# A nanobody against the IPT/TIG domain of BACOVA_02650

## The target surface

The nanobody covers a patch made mostly of loops, with a short stretch of strand, on the IPT/TIG domain of the Bacteroides ovatus protein BACOVA_02650. No experimental measurements enter this account, so every structure and every effect on binding is a computational prediction.

Target sequence: PVVTAVSSTMPVVGSTVTITGQNFIEVSRVNINGEFDIPVGDITTSNTFDEISFVLPQAPTQSGHISVTAIGG

Starting nanobody: QVQLVESGGGLVQPGGSLRLSCAASGFTLSDYLNSWVRQAPGEGFEWVSSIDDDGTTHDGDSAKGRFTTSRDDAKNTLYLQMSNLQPEDTGVYYCATRYSSYYRGRFLSWGQGTQVTVSS

Modelled complex:
């Protein structure tokens, strides 16, 4: 998959984070800053596979990097 | 027992056309989001196009202007009409279904795939 945007680089706990990209096919992992994963059951993917969203369950220690693992290229 | 079976792939020259079919059994296609997804050798999967339960179609960048997705509800069959095929379109084409609601984003069923080869 390819990530092209996120709704915020400094989200608050309990807010919805939206990630825009391409080929979010069979998303198996979303990792925040190498610090924690979003439970797979809490992740939604758009019908056009260009957007995923989740509620942020805990605060990262720093802003920055979101990693998405999926079978899409 | 739920099954999706793709057919219609083959070898075509650049600029050629193919029509892929995906016959569903054990469930009704129009209750779900139906998608065409492809995989080129050595690459990840690419979303090609979808048709949702109300018949609305959505095209990925690779399909716009060249491919048309349709569904015949009476035959419970999904179609992909491909035109102006290029070598970059070579790959295995799969049909897959999932719930239209956005929970998890996982496909419930996949076909076995049909090979499309575009070569001079």
């Amino acid at each position: 998959p390819v990530v092209t945007a996120v709704s915020s680089t400094m989200p608050v706990v309990g807010s919805t984070v939206t990630i825009t990209g391409q080929n979010f096919i069979e998303v198996s992992r979303v990792n925040i800053n190498g610090e924690f994963d979003i439970p797979v059951g809490d992740i939604t993917t758009s019908n056009t596979f260009d957007e995923i969203s989740f509620v942020l369950p805990q605060a990262p220690t720093q802003s920055g990097h979101i990693s998405v693992t999926a079978i899409g290229g | 027992q739920v099954q999706l079976v793709e057919s219609g792939g083959g070898l075509v020259q650049p600029g050629g056309s193919l029509r892929l079919s995906c016959a569903a059994s054990g469930f009704t296609l129009s209750d779900y989001l139906n998608s065409w997804v492809r995989q080129a050798p050595g690459e990840g999967f690419e979303w090609v196009s979808s048709i949702d339960d109300d018949g609305t179609t959505h095209d990925g960048d690779s399909a716009k202007g060249r491919f048309t997705t349709s569904r015949d509800d009476a035959k419970n069959t999904l179609y992909l009409q491909m035109s102006n095929l290029q070598p970059e379109d070579t790959g295995v084409y799969y049909c897959a279904t999932r719930y239209s609601s956005y929970y998890r984003g996982r496909f419930l069923s996949w076909g076995q795939g049909t090979q499309v080869t575009v070569s001079s």

Residues are numbered sequentially along each chain, without an antibody numbering scheme.

The target offers hydrophobic side chains at Ile25, Phe49 and Ile71, polar ones at Asn23, Thr45, Asn47 and Thr48, and an acid at Glu26. At the outset, the binder's framework residue Phe45 packs on target Ile71 and forms backbone hydrogen bonds with Ile71 and Gly73. Binder Trp47 lies against Thr48 and Phe49, and Trp110 against Ile25 and Ile71. From the binder's CDR3 loop, Arg98 reaches Thr45, Asn47 and Phe49, while Phe107 covers Ile25, Glu26 and Phe49.

Each candidate is made from the best design so far, the incumbent, and compared with it. All mutations are in the binder.

## Ser100 to Leu and Tyr103 to Arg

Both positions lie in CDR3. Ser100 hydrogen-bonds through its backbone to target Asn47, and Tyr103 grazes target Ile43 and Thr44. Under these mutations, the predicted affinity does not move appreciably.

Leu100 only brushes Asn47, while Arg103 gains a backbone hydrogen bond with target Thr45. The loss and gain may offset each other. The starting design remains the incumbent.

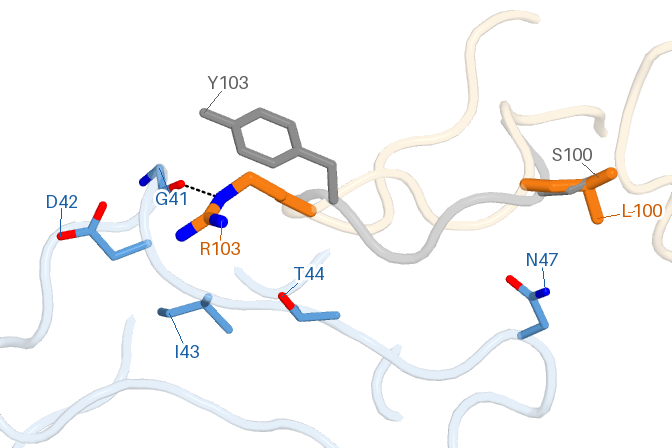
Ser100 to Leu and Tyr103 to Arg near target Ile43, Thr44 and Asn47, with old side chains in gray, new ones in orange and target residues in blue. Each close-up shows one of several predicted models, with close polar atoms joined by dashes; a bond that most other predictions lack is treated as absent in the text.

## Ser50 to Arg and Tyr102 to Phe

Ser50 in CDR2 lightly touches target Asn47 and Phe49, and Tyr102 in CDR3 lightly touches Thr44. The computed verdict on this candidate is detrimental.

No reliable binding geometry emerges, and the pair is dropped. A long, charged arginine may crowd the space that serine occupies, but the effect cannot be separated from the loss of the tyrosine hydroxyl.

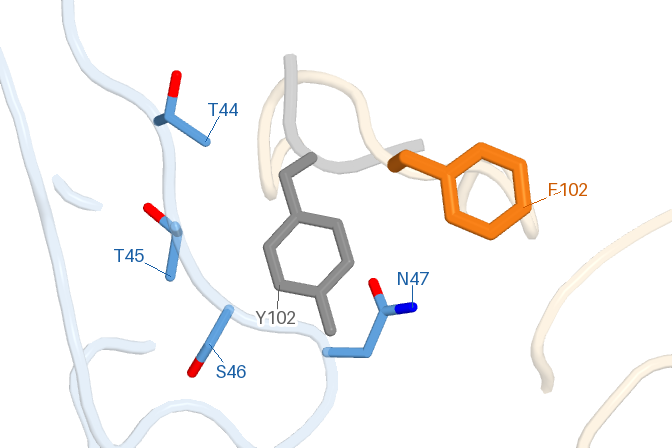
Tyr102 to Phe beside target Thr44, Thr45, Ser46 and Asn47.

## Tyr99 to Arg and Ser100 to Asp

In CDR3, Tyr99 has no lasting contact with the target, while Ser100 has its backbone bond to target Asn47. Our calculations indicate that the pair is neutral toward complex formation.

Arg99 also stays clear of the target, and Asp100 hydrogen-bonds to Asn47. Trading one bond to that amide for another plausibly gains little, and the incumbent stands.

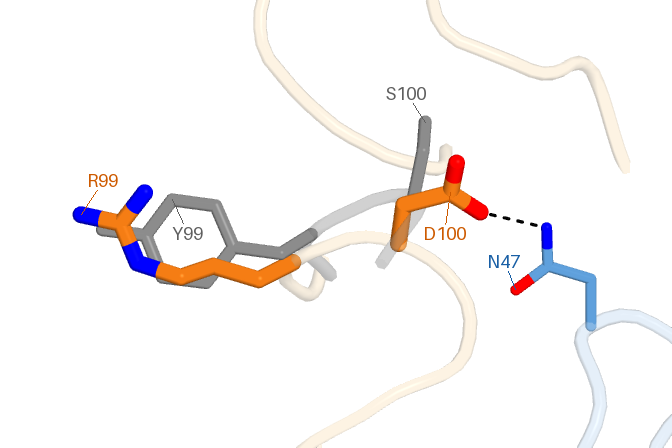
Tyr99 to Arg and Ser100 to Asp, with target Asn47.

## Tyr102 to Arg

Tyr102 sits at the edge of the interface, grazing target Thr44. With arginine here, the modelled affinity stays about level.

Arg102 grazes the same threonine. Its charge apparently finds no partner, and the mutation is not kept.

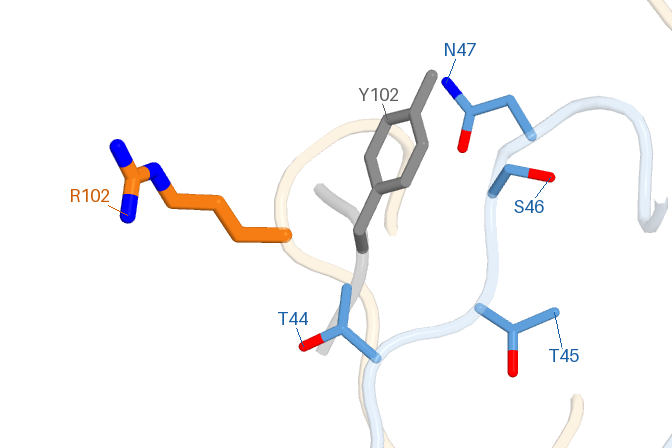
Tyr102 to Arg near target Thr44 through Asn47.

## Ser100 to Met

This candidate changes only Ser100, whose backbone bonds to target Asn47. The substitution is predicted to be inconsequential.

Met100 keeps that bond. A main-chain contact can survive very different side chains, which may explain the tolerance of this position. Serine stays.

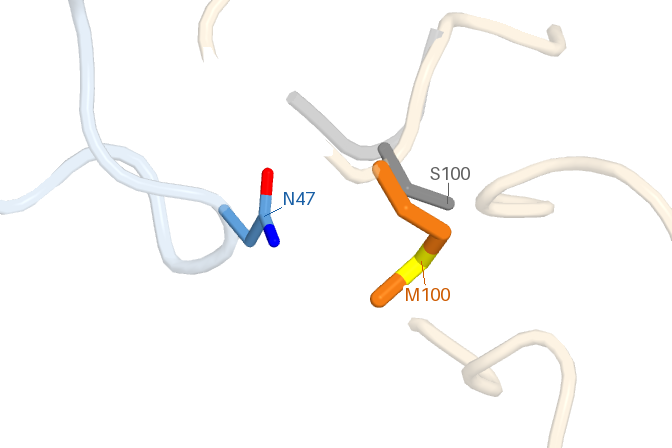
Ser100 to Met beside target Asn47.

## Tyr103 to Asp

A small acid replaces the ring that skims target Ile43 and Thr44. The calculations show no clear effect on complex formation.

Asp103 skims the same residues and also Val40. Neither side chain seems to engage this margin firmly, and the incumbent is unchanged.

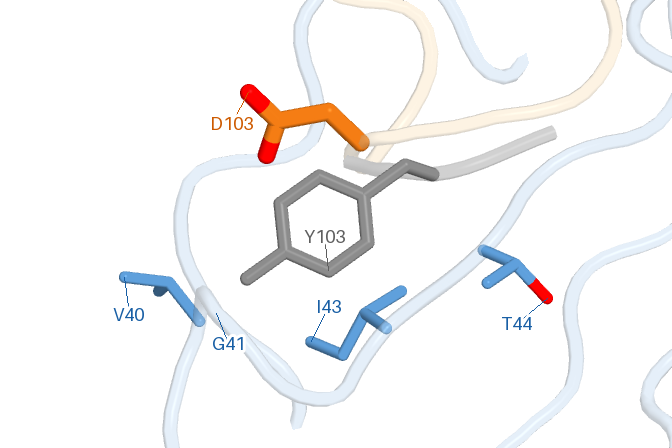
Tyr103 to Asp near target Val40, Gly41, Ile43 and Thr44.

## Arg104 to Lys and Arg106 to Gly

These CDR3 arginines make only glancing contacts, Arg104 with target Ile43 and Thr45, and Arg106 with target Glu26. Under the two mutations, the expected affinity is essentially unchanged.

Lys104 settles against target Gly41, Asp42 and Ile43, and Gly106 stays in slight contact with Glu26. Either the arginines contribute little in this pose, or the new packing offsets a loss. Neither mutation is carried forward.

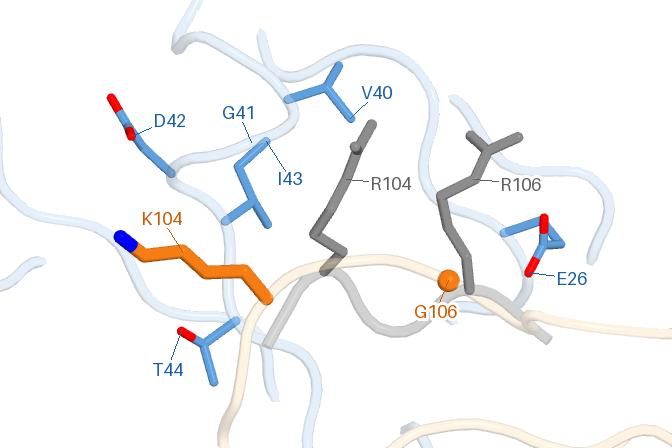
Arg104 to Lys and Arg106 to Gly, with target Glu26 and Val40 through Thr44.

## Arg98 to Thr and Tyr102 to Phe

Arg98 hydrogen-bonds to target Asn47 and to the backbone of Thr45, and it packs on Phe49. Tyr102 has only its light touch on Thr44. The computed verdict is unfavorable.

The candidate cannot be placed on the target with confidence and is rejected. Threonine is probably too short to replace arginine's contacts. However, Phe102 appears in both unfavorable candidates so far and is never tested alone, so it may share responsibility.

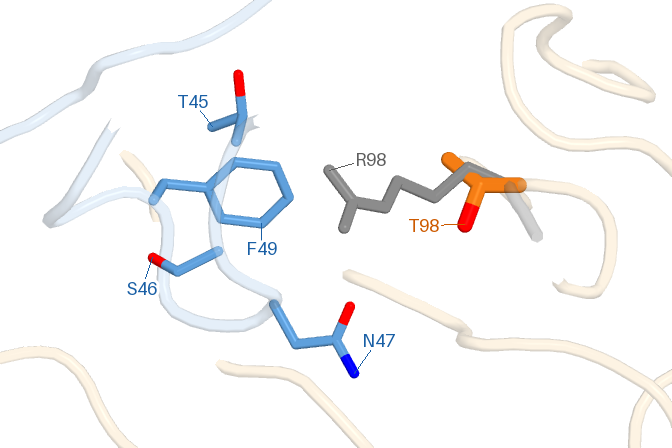
Arg98 to Thr, with the variant laid onto the earlier design's pose beside target Thr45, Ser46, Asn47 and Phe49.

## Ser35 to Asp

Ser35 in CDR1 just reaches target Phe49. Our calculations indicate that aspartate here favors complex formation, and this candidate becomes the incumbent.

Asp35 itself still only brushes Phe49, but other contacts shift. Binder Arg98 moves its bond from the backbone of target Thr45 to that of Asn47, and Arg104 gains backbone bonds with target Glu26 and Val27. Binder Leu33 stops packing on Asn47, and Phe107 on Glu26. The benefit therefore looks indirect, perhaps because the new carboxylate helps position the arginine-rich CDR3.

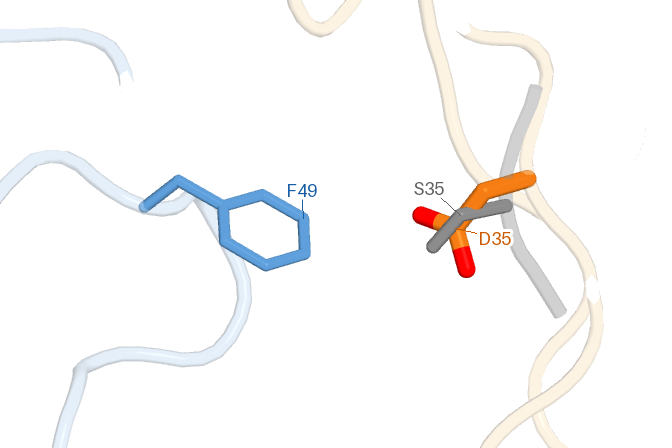
Ser35 to Asp beside target Phe49.

## Arg106 to Phe

In the new incumbent, Arg106 packs against target Glu26. Under this mutation, the predicted affinity falls sharply.

No dependable pose is found, and arginine is retained. A bulky nonpolar ring is probably a poor neighbor for a carboxylate. Since glycine was tolerated in an earlier pair, the cost may come from adding the ring as well as from removing the charge.

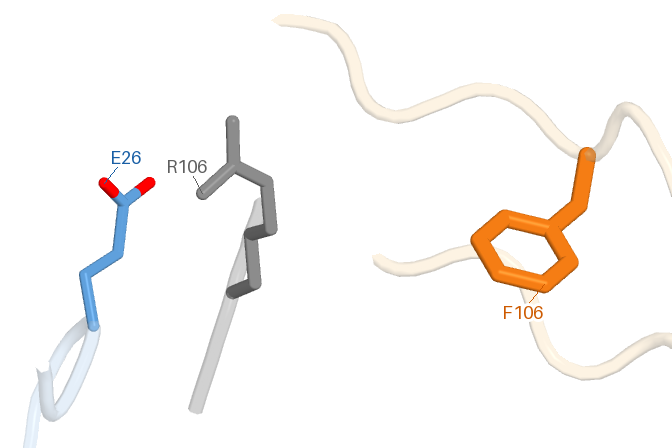
Arg106 to Phe, with the variant laid onto the earlier design's pose beside target Glu26.

## Ser50 to His and His58 to Gln

Both positions are in CDR2. Ser50 now has no persistent target contact, while His58 packs on target Thr48. The computed verdict is beneficial, and both mutations pass into the incumbent.

His50 packs on target Asn47 and hydrogen-bonds to its backbone. Gln58 preserves the contact with Thr48, and binder Glu46 now rests on target Asn23. Histidine plausibly spans a gap that serine cannot, while being more compact than arginine, although this pair alone cannot assign the credit.

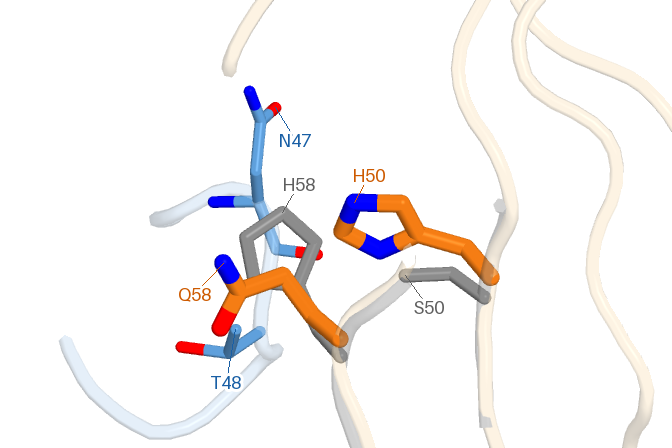
Ser50 to His and His58 to Gln beside target Asn47 and Thr48.

## Tyr102 to Ser

Tyr102 now brushes target Ile43, Thr44 and Thr45. The calculations find serine here about neutral toward complex formation.

Ser102 has no stable target contact, and binder Arg106 loses its packing on Glu26. The tyrosine ring thus seems dispensable, but removing it brings no advantage, so it stays.

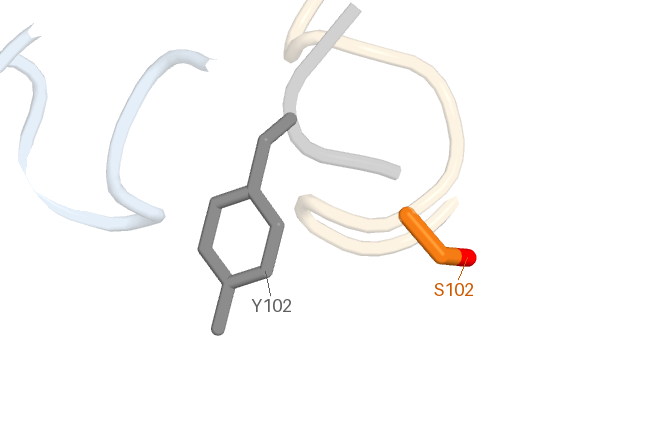
Tyr102 to Ser, with the old binder laid onto the new pose and no target residue close enough to be drawn.

## Tyr102 to Thr

The same tyrosine, loosely touching target Ile43 through Thr45, gives way to a small branched side chain. The modelled affinity hardly changes.

Thr102 uses its backbone to hydrogen-bond with target Thr45, while Arg106 again loses its packing on Glu26. Added hydrogen bonds need not help, possibly because they replace bonds to water. The incumbent stands.

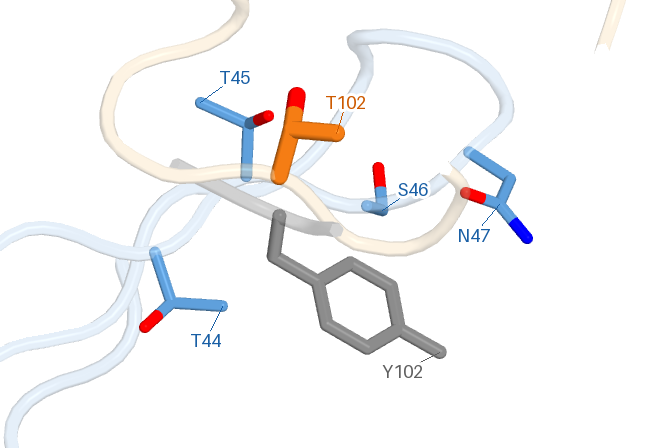
Tyr102 to Thr near target Thr44 through Asn47.

## Tyr99 to Pro

Tyr99 follows Arg98 in CDR3 and still makes no regular contact with the target. Proline here is predicted to be beneficial, and it joins the incumbent.

Pro99 also stays off the target, but the rest of the loop adjusts. Binder Tyr103 gains a backbone bond with target Thr45, and Arg106 bonds to the backbone of Val27 as Arg104 lets go of it. Proline restricts backbone rotation and may hold CDR3 in a suitable shape. That reading fits the neutral result with Arg99, which imposes no such restraint.

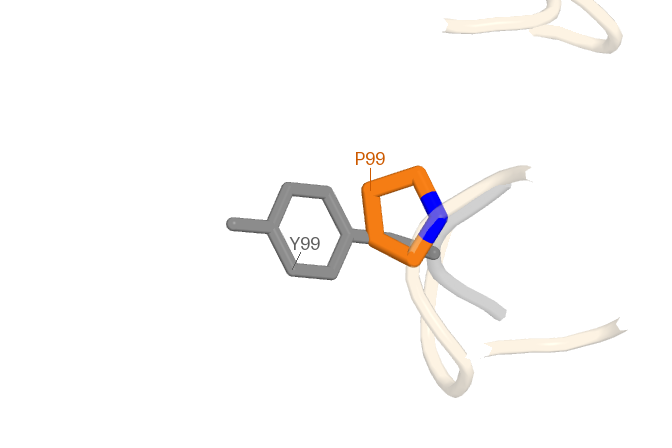
Tyr99 to Pro, with no target residue close enough to be drawn.

## His50 to Ser

This mutation restores the original serine in place of the histidine that packs on target Asn47 and bonds to its backbone. Our calculations indicate that it disfavors complex formation.

Ser50 only grazes Asn47, and binder Arg106 loses its bond to target Val27. Because Gln58 stays in place, this candidate isolates a contribution from His50, most likely its reach to Asn47. Histidine is kept.

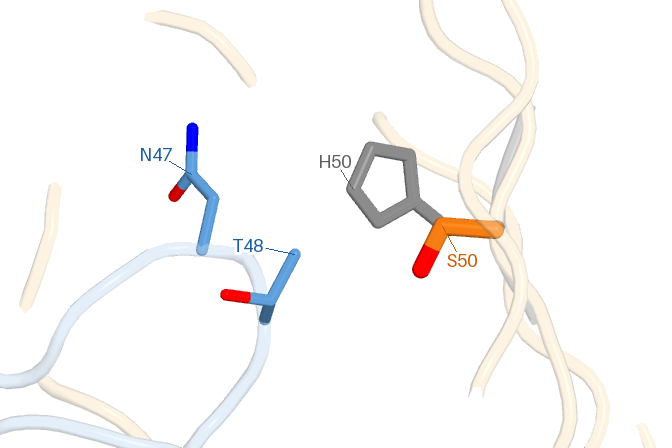
His50 to Ser beside target Asn47 and Thr48.

## Arg98 to Leu and Gly105 to Val

Arg98 bonds to both the side chain and backbone of target Asn47, and packs on Asn47 and Phe49. Gly105, also in CDR3, has a backbone bond with target Glu26. Under these mutations, the predicted affinity drops steeply.

The calculation settles on no trustworthy pose, and the pair is discarded. Leucine cannot make arginine's side-chain hydrogen bonds, and valine may strain a backbone shape that glycine permits. Either or both could account for the loss.

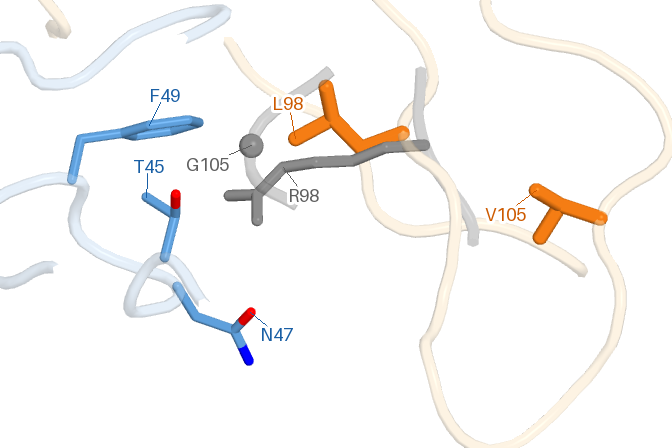
Arg98 to Leu and Gly105 to Val, with the variant laid onto the earlier design's pose near target Thr45, Asn47 and Phe49.

## Arg104 to Thr and Leu108 to Ser

In CDR3, Arg104 now packs on target Gly41, while Leu108 has no sustained target contact. The computed verdict is favorable, and both mutations are carried forward.

Thr104 lightly touches target Thr45, Ser108 stays away from the target, and binder Tyr103 gains packing on Asn47. Smaller side chains may let the loop settle more closely, but the contacts do not show which mutation is responsible.

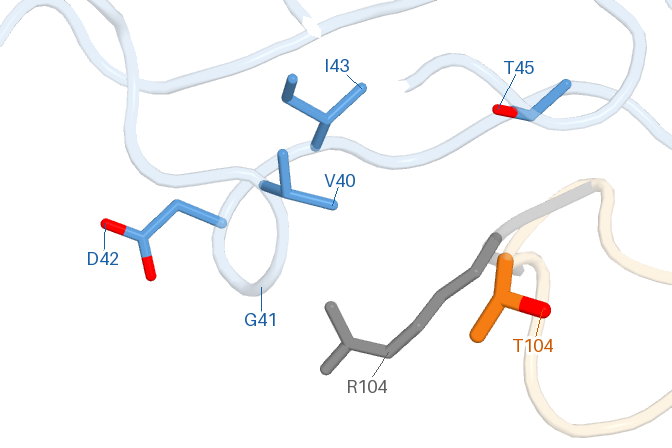
Arg104 to Thr near target Val40 through Ile43 and Thr45.

## The resulting design

This last incumbent is the best design overall. It carries Ser35 to Asp, Ser50 to His, His58 to Gln, Tyr99 to Pro, Arg104 to Thr and Leu108 to Ser. It is predicted to bind far better than the starting nanobody, although confidence in its modelled interface is only moderate.

Final nanobody: QVQLVESGGGLVQPGGSLRLSCAASGFTLSDYLNDWVRQAPGEGFEWVSHIDDDGTTQDGDSAKGRFTTSRDDAKNTLYLQMSNLQPEDTGVYYCATRPSSYYTGRFSSWGQGTQVTVSS

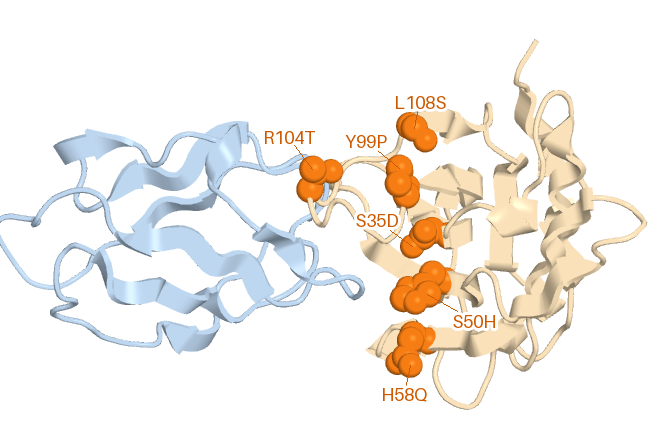
The whole final complex, with the target in pale blue, the binder in pale orange and side chains that differ from the start as orange spheres.

## What this target wants from a binder

The predictions favor polar side chains that can reach target Asn47. Binder His50 has direct support from its reversal to serine. Arg98 is supported by its contacts and by two unfavorable replacements, each accompanied by another mutation.

The target's hydrophobic residues are covered by aromatics: binder Phe45 and Trp110 on Ile71, Trp47 on Phe49, and Phe107 on Ile25 and Phe49. These persist from start to finish but are never varied. At target Glu26, the final model has a salt bridge from binder Arg106 and backbone bonds from Gly105 and Phe107.

The predictions also favor residues that appear to shape CDR3, namely Asp35 and Pro99, along with the small polar pair Thr104 and Ser108. Binder positions 100, 102 and 103 accept several side chains with no computed gain.

The clearest thing to avoid is phenylalanine at binder position 106, beside the target's acid. Replacing Arg98, enlarging Gly105, and introducing Arg50 or Phe102 also look risky in the predictions, though each is seen only as part of a pair.